# Side-chain swaps in an antibody Fv against a bacterial HTH cro/C1-type domain-containing protein

Target sequence: MGEMKLGSRIRELREQMGLSQAQLASHAHVSQGYLCQLEREEVKNPSAAILLRLASSLYVDPHELLDAAGYTPVRSVSRKGGNNYEAKVDPDLLKFLADLSQEQQRYILLLLESMEQRLDTLPKR

Starting Fv, numbered sequentially along each chain: VH: DVQLQESGPGLVKPSQSLSLTCTVTGYSLTIPVSANWIRQFPGNKLEWMGYIVTEELPGYNPSLKSRISITRDTSKNQFFLQLNSVTTEDTATYYCAISRGKNFYWGQGTLVTVSA VL: DIVLTQSPTIMSVSPGEKVTLTCSASSSISSDDLYWYQQKPGSSPKVWIYSASKLASGVPARFSGSGSGTSYSLTISSMEAEDAASYFCLQTYSDPLTFGGGTKLELK

Predicted structure:
């Protein structure tokens, strides 16, 4: 029993619900072409934001897709030597994050990582 | 084993609304699945009318969008078709169907005649 | 809307003959989104071929499907009496889902 790849899992869940690629893409607000590539395993680093929208549209726990894509919470970041990250982060952002549960913070981190991946594809302006 | 059965009036007058019920056994609609309505006209042409998965995820054929509503009641394990302002051109055999995996599970069909 | 055109509308075939039914799409679709249905009088349609070429459960091996893009076909290698039915193609590539007009296959 091998580990199921992300694209195969998305396709399986979509077909179990009886949705076409066009129907799922429309609901999840992604292009049909992108979903087709994703299901064919042709997308190397799909963004966490897209995976969260797909999980919502497929009515599954987001961790089913995030784990399949290799997203895991980073726990080792928080407490090395004086916590340099706090000093470099906007205090309003720190306050916002501190009010969230650890699971909510993990989702925010995944969304931020998705945004970093997208910055290289956006026009500079 | 998944089974579907259509029910509703077989005769509807023009300008009235057509209302049909699909009763599902062997599958719980609390598990999201594409629940579809398809009709077949005299002369055998098939038309996909629309689907529902949840109340947030219906989709309708644009040719019917102003007249059609598909809803469900998971506590009764049923889903419904309403087609408003019918004409004689809406006379057809109406099928309900669940699309799951590579399979469509179809009801037996019910003839609805629209006649004065 | 994607229009599926099936020709001919009616085909009469003797037992044992090879049958080819065609389905032509008005624009290119994925073969994964092309289905064939069989329908006998008084019954609902049944999935016969999915993903253009894969046989549904219980479909005899004399049936096959092929095609890509805008051109698809269903083939029966040797006509049997039980194969007399109407055959419809369906595309699920783009909403609204659309069926072909059907080919009625009759035994001569």
């Amino acid at each position: 029993m091998g580990e199921m790849k992300l694209g195969s899992r998305i396709r399986e869940l979509r077909e179990q619900m009886g949705l076409s690629q066009a129907q799922l893409a429309s609901h999840a607000h992604v292009s049909q072409g992108y979903l087709c590539q994703l299901e064919r395993e042709e997308v190397k680093n799909p963004s966490a934001a897209i995976l969260l929208r797909l999980a919502s549209s497929l009515y599954v726990d987001p961790h089913e897709l995030l784990d399949a894509a290799g997203y895991t919470p980073v726990r080792s970041v928080s407490r090395k030597g004086g916590n340099n990250y706090e000093a470099k982060v906007d205090p309003d952002l720190l306050k916002f994050l501190a009010d969230l549960s650890q699971e909510q913070q993990r989702y925010i981190l995944l969304l931020l990582e998705s945004m970093e991946q997208r910055l290289d594809t956006l026009p500079k302006r | 084993d998944v089974q579907l059965q259509e029910s509703g009036p077989g005769l509807v007058k023009p300008s009235q609304s057509l209302s049909l019920t699909c009763t599902v056994t062997g599958y719980s609609l609390t598990i999201p699945v594409s629940a579809n309505w398809i009709r077949q006209f005299p002369g055998n042409k098939l038309e996909w009318m629309g689907y529902i998965v949840t109340e947030e995820l219906p989709g309708y054929n644009p040719s019917l969008k102003s007249r059609i509503s598909i809803t469900r009641d998971t506590s009764k394990n049923q889903f419904f078709l309403q087609l408003n302002s019918v004409t004689t051109e809406d006379t057809a055999t109406y099928y309900c169907a669940i699309s799951r995996g590579k399979n469509f599970y179809w009801g037996q069909g019910t003839l609805v005649t629209v006649s004065a | 809307d994607i229009v599926l055109t099936q020709s001919p509308t009616i085909m009469s075939v003797s037992p044992g003959e090879k049958v080819t039914l065609t389905c032509s799409a008005s624009s290119s679709i994925s073969s994964d989104d092309l289905y064939w249905y069989q329908q006998k009088p008084g019954s609902s349609p049944k999935v016969w071929i999915y993903s253009a070429s894969k046989l549904a459960s219980g479909v005899p091996a004399r049936f096959s499907g092929s095609g890509s893009g805008t051109s698809y076909s269903l083939t029966i290698s040797s006509m049997e009496a039980e194969d007399a039915a109407s055959y419809f193609c369906l595309q699920t590539y783009s909403d609204p889902l659309t069926f072909g007009g059907g080919t009625k296959l009759e035994l001569k």

All structures and binding effects here were computed rather than measured, and they may be mistaken.

## Step 1: VH K102R

VH K102, in CDR-H3, formed a salt bridge with target E15 while lying near the like charge of target R11. With arginine there, predicted binding was unchanged, and the starting design remained the parent. R102 kept the bridge and packed against E15, but was still close to R11. The two basic side chains seemed to offer a similar balance of attraction and repulsion.

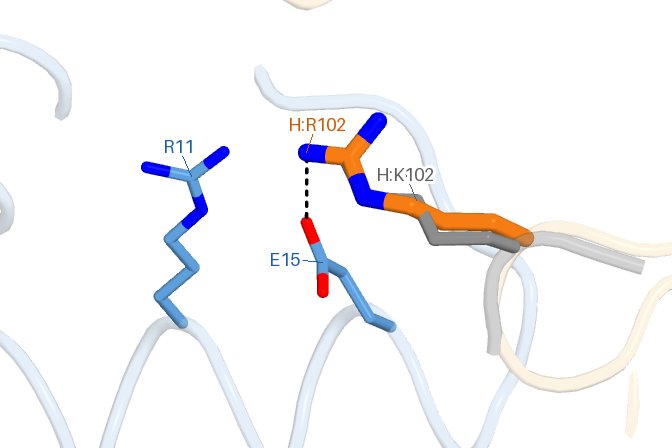
VH K102R with target R11 and E15, showing the old side chain in gray, the new one in orange and target residues in blue. In every panel, a dashed line is a polar contact in that particular model; the description keeps to bonds found in a majority of the models.

## Step 2: VH G101N

The neighboring VH G101 made a backbone-to-backbone hydrogen bond with target E15. The asparagine variant was predicted to bind better and became the parent. N101 preserved that bond and also rested against target Q16. A small amide may suit this polar patch, supplying contact that glycine could not.

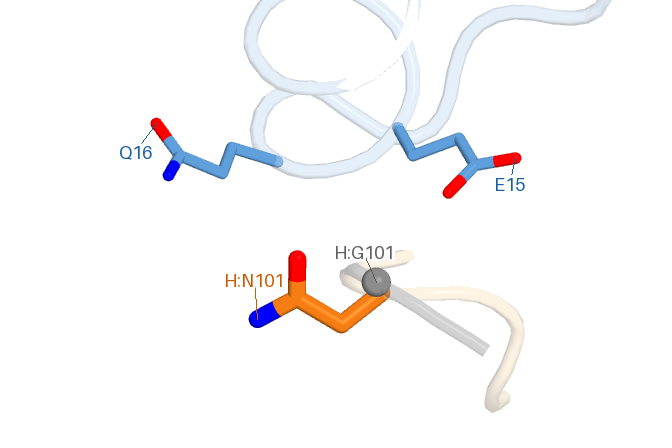
VH G101N with target E15 and Q16.

## Step 3: VH S99R

Also in CDR-H3, VH S99 lay against target G18 and hydrogen-bonded to its backbone. The swap to arginine was predicted to be beneficial and was carried forward. R99 still packed on G18 but lost the hydrogen bond, so the contacts did not explain the gain.

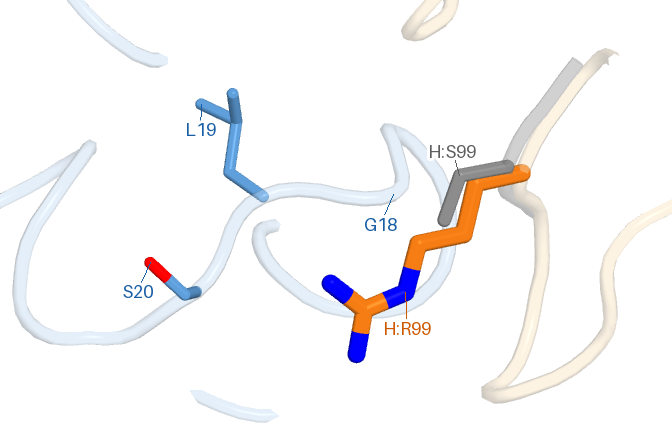
VH S99R with target G18, L19 and S20.

## Step 4: VH Y51T

VH Y51, in CDR-H2, packed against target L19 and Q23 and hydrogen-bonded to target H27. Threonine was predicted to bind far worse, so tyrosine stayed. T51 only grazed Q23, and VL D95 lost its own hydrogen bond and packing with that residue. VH V53 picked up contact with L19, but a short side chain apparently could not replace the reach and broad surface of the ring.

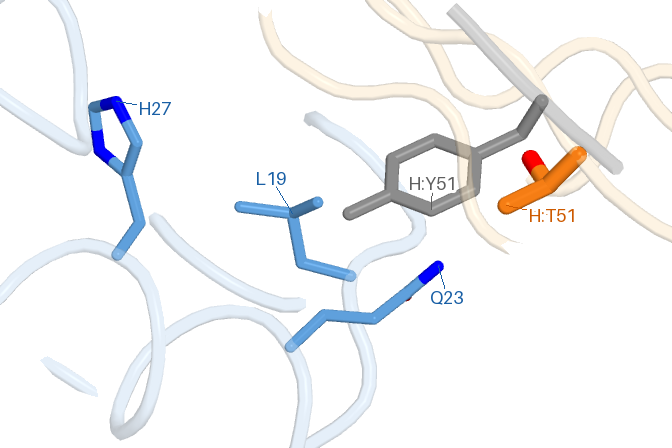
VH Y51T with target L19, Q23 and H27.

## Step 5: VH R100H

VH R100, in CDR-H3, made only glancing contact with target E15, Q16 and G18. Histidine was predicted to be neutral and was not adopted. H100 packed against Q16 and hydrogen-bonded to its backbone, a reminder that added contacts need not bring a net gain.

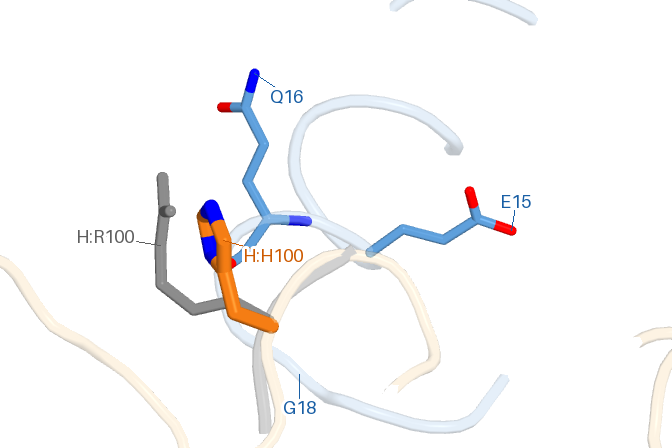
VH R100H with target E15, Q16 and G18.

## Step 6: VH V33L

In CDR-H1, VH V33 lightly brushed target Q16 and M17. Predicted binding was reduced with leucine, and valine was retained. L33 did pack against M17, so the contacts alone gave no reason for the loss. Perhaps the longer side chain fitted less comfortably beside VH S34, whose backbone bonded to M17.

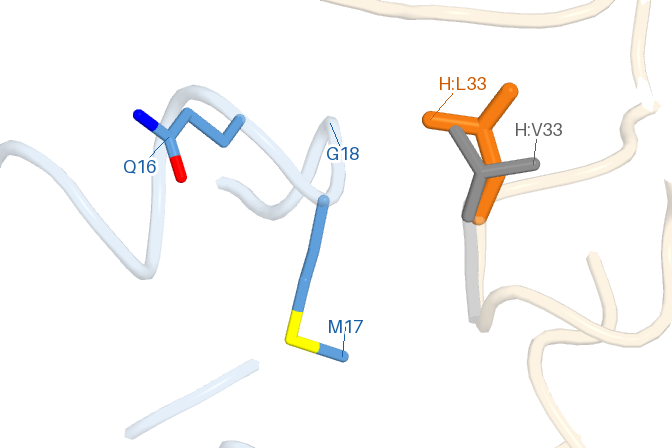
VH V33L with target Q16, M17 and G18.

## Step 7: VH N101K

In the current parent's model, the only steady contact of VH N101 was its backbone hydrogen bond with target E15. Lysine was predicted to be deleterious and was dropped. K101 kept the bond but formed no salt bridge with E15. It may simply have added unpaired positive charge to a loop that already held VH R99, R100 and K102.

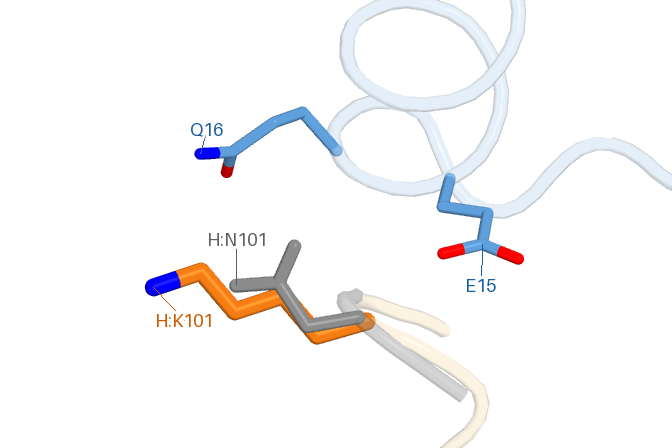
VH N101K with target E15 and Q16.

## Step 8: VH S34A

VH S34, in CDR-H1, shared a backbone hydrogen bond with target M17 and packed on target G18. The alanine variant was predicted to bind worse, leaving the parent in place. A34 kept both contacts and VH V33 gained packing on M17, while VH K102 lost its packing on target E15 and its proximity to target R11. These mixed shifts offered no clear cause, though the serine hydroxyl may have helped position the loops.

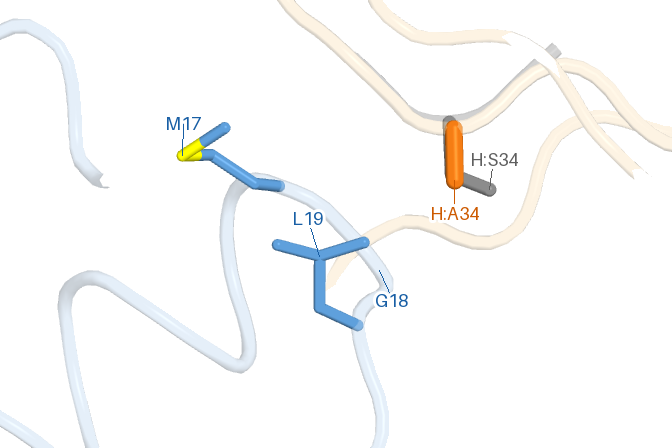
VH S34A with target M17, G18 and L19.

## Step 9: VL D32M

VL D32, in CDR-L1, formed a salt bridge with target R11. Methionine reduced predicted binding and was not kept. M32 found no lasting contact with the target. Although VH K102 was no longer close to R11, any relief from repulsion was probably outweighed by the loss of the arginine's acidic partner.

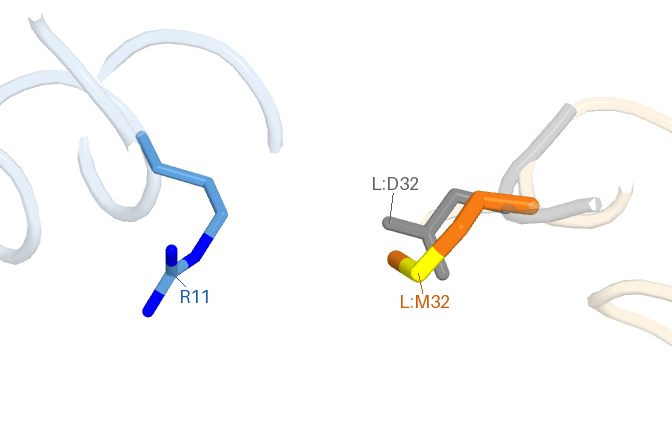
VL D32M with target R11.

## Step 10: VH N101T

This step returned to VH N101 and its backbone bond with target E15. Threonine was predicted to bind worse, so asparagine remained. T101 made the same bond, as had every residue tried here, and that bond therefore could not explain their differences. Asparagine's occasional contact with target Q16 may have mattered, as may its tolerance of backbone turns that branched threonine adopts poorly.

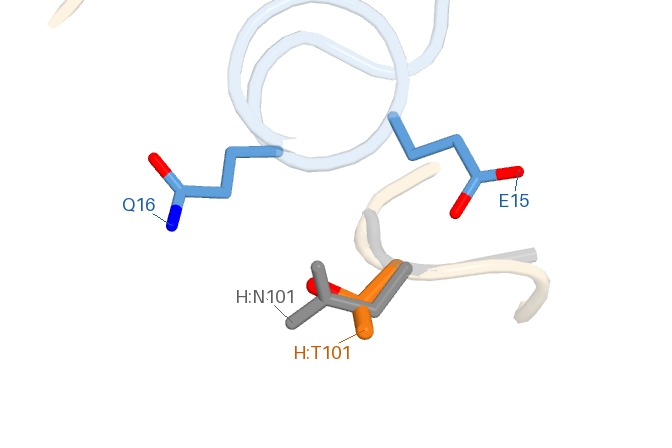
VH N101T with target E15 and Q16.

## Step 11: VH L57F

VH L57, in CDR-H2, rested against target H27. With phenylalanine, predicted binding was improved, and this variant became the parent. F57 packed on target L19, H27 and Y59 together. The neighboring VH E56 gained a backbone hydrogen bond to H27, while VH Y51 gave up its contact with L19. The larger, flat ring probably covered this patch of aliphatic and aromatic side chains more fully than leucine had.

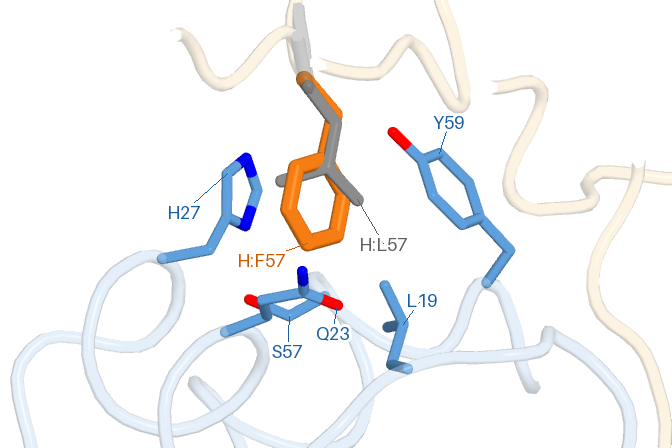
VH L57F with target L19, Q23, H27, S57 and Y59.

## Step 12: VL P96V

VL P96, in CDR-L3, had no persistent contact with the target. The swap to valine was predicted to be neutral, and proline stayed. V96 made no steady contact either. Nearby, VL D95 traded its hydrogen bond to target Q23 for one involving the backbone and gained packing on target A22, while VH Y51 regained target L19. These rearrangements seemed to have little net effect.

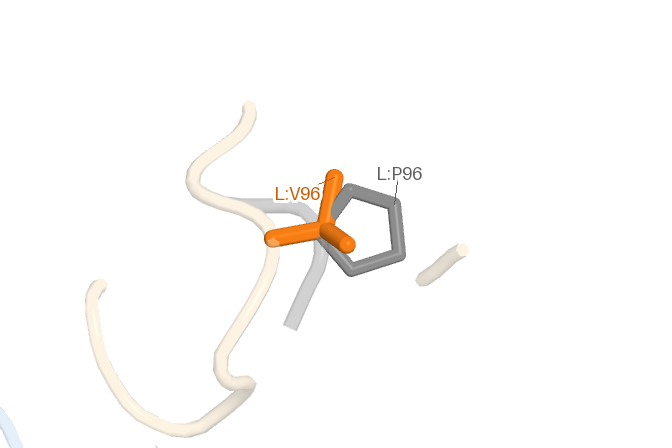
VL P96V, with no target residue near enough to be drawn.

## Step 13: VL S94Y

VL S94, also in CDR-L3, just brushed target A22. Tyrosine left predicted binding unchanged and was not carried forward. Despite its size, Y94 only skimmed target A22 and Q32. VL D95 lost its hydrogen bond and packing with target Q23 and settled against A22 instead, suggesting that its hold on Q23 was not essential.

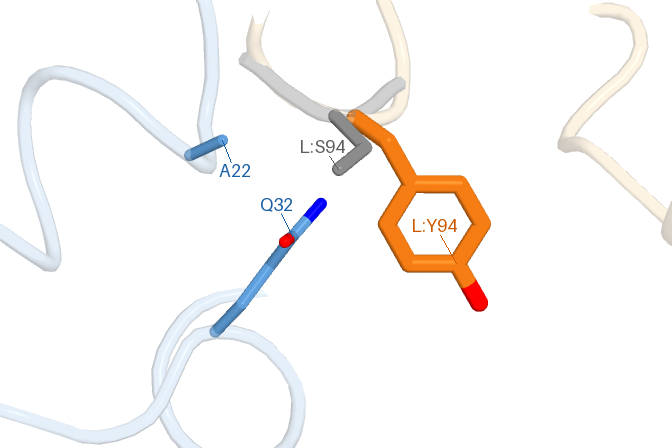
VL S94Y with target A22 and Q32.

## Step 14: VH N103T

VH N103, in CDR-H3, made no regular contact with the target. Threonine was predicted to bind about as well, and the parent was retained. T103 also stayed clear of the target, which probably explained why exchanging these small polar residues mattered so little.

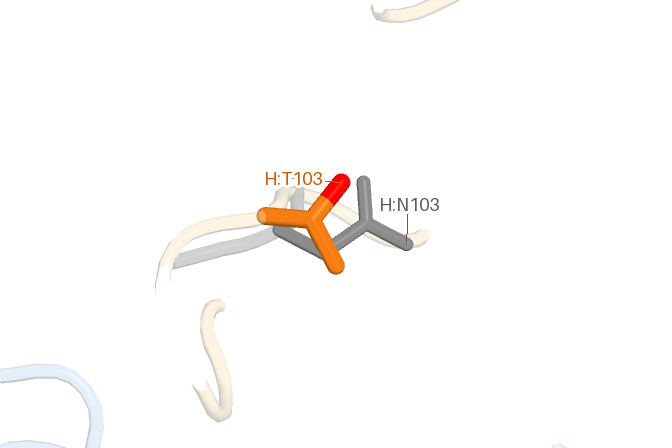
VH N103T, with no target residue within drawing range.

## Step 15: VL Y93Q

VL Y93, in CDR-L3, made a backbone hydrogen bond to target Q32. Predicted binding was unchanged with glutamine, so tyrosine was left in place. Q93 made the same bond, which evidently did not depend on an aromatic ring.

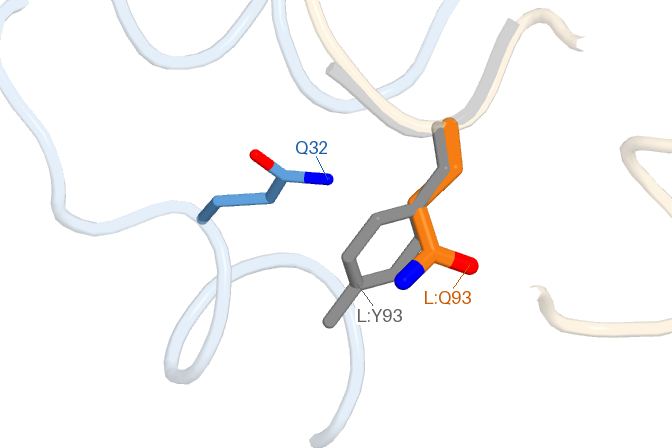
VL Y93Q with target Q32.

## Step 16: VH V53S

VH V53, in CDR-H2, touched target M17, L19 and Y59 only lightly. Serine was predicted to be strongly deleterious and was rejected. S53 grazed target L19 and H27, but the larger changes lay around it. VH F57 lost its packing on L19, VH E56 lost its backbone bond to H27, and VH K102 was no longer near target R11. VH Y51 gained packing and a hydrogen bond with H27, which did not make up the difference. Valine had probably supported the loop over this greasy patch in a way that a small polar residue could not.

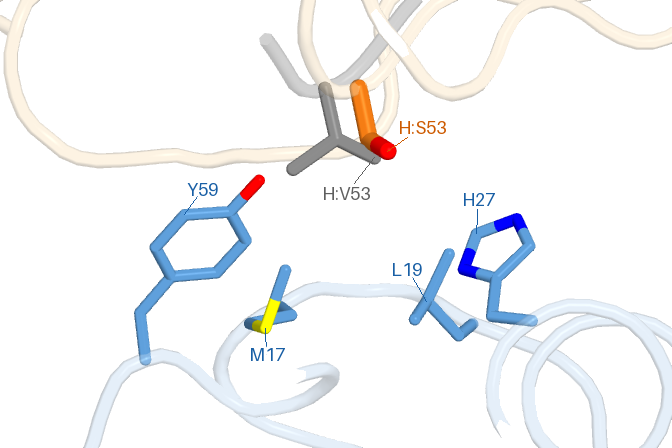
VH V53S with target M17, L19, H27 and Y59.

## The resulting design

The best design carried VH G101N, S99R and L57F, with VL unaltered. It was predicted to bind far better than the starting Fv, and its interface was modelled with confidence.

Final sequence: VH: DVQLQESGPGLVKPSQSLSLTCTVTGYSLTIPVSANWIRQFPGNKLEWMGYIVTEEFPGYNPSLKSRISITRDTSKNQFFLQLNSVTTEDTATYYCAIRRNKNFYWGQGTLVTVSA VL: DIVLTQSPTIMSVSPGEKVTLTCSASSSISSDDLYWYQQKPGSSPKVWIYSASKLASGVPARFSGSGSGTSYSLTISSMEAEDAASYFCLQTYSDPLTFGGGTKLELK

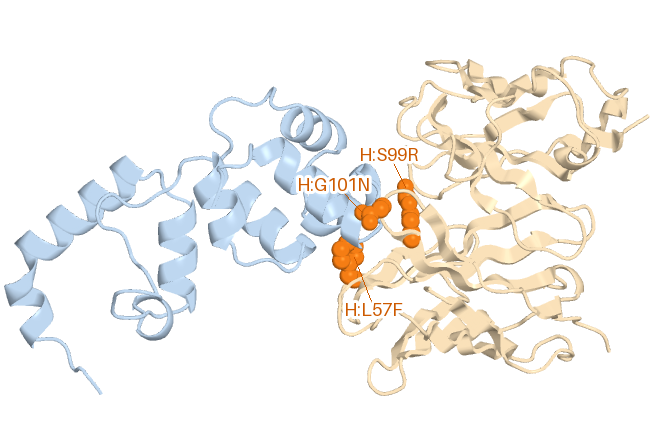
The whole final complex, with the target in pale blue, the Fv in pale orange and the side chains that differ from the start as orange spheres.

## What the predictions favored against this target

The predictions favored substantial, largely hydrophobic side chains in CDR-H2, facing target L19, Q23, H27 and Y59. That meant aromatic rings at VH 51 and 57, with valine at VH 53. Small polar replacements at VH 51 and 53 caused the largest predicted losses, even though V53 itself made little direct contact. VH P32 and T54 also met target Y59 but were never varied.

Along target E15 to G18, the binder used backbone hydrogen bonds from VH 34 and 101, yet the side chains still mattered. Serine was preferred to alanine at VH 34, and asparagine to glycine, lysine or threonine at VH 101. Arginine was favored over serine at VH 99 for no evident reason, while lengthening VH V33 to leucine was unfavorable.

Target R11 and E15 were best met with opposite charges: aspartate at VL 32, which methionine could not replace, and either lysine or arginine at VH 102. The swaps at VH 100 and 103 and at VL 93, 94 and 96 made little difference. Overall, the predictions favored keeping the CDR-H2 packing and the charge pairs, and avoiding extra bulk or charge chosen merely because it lay near the target.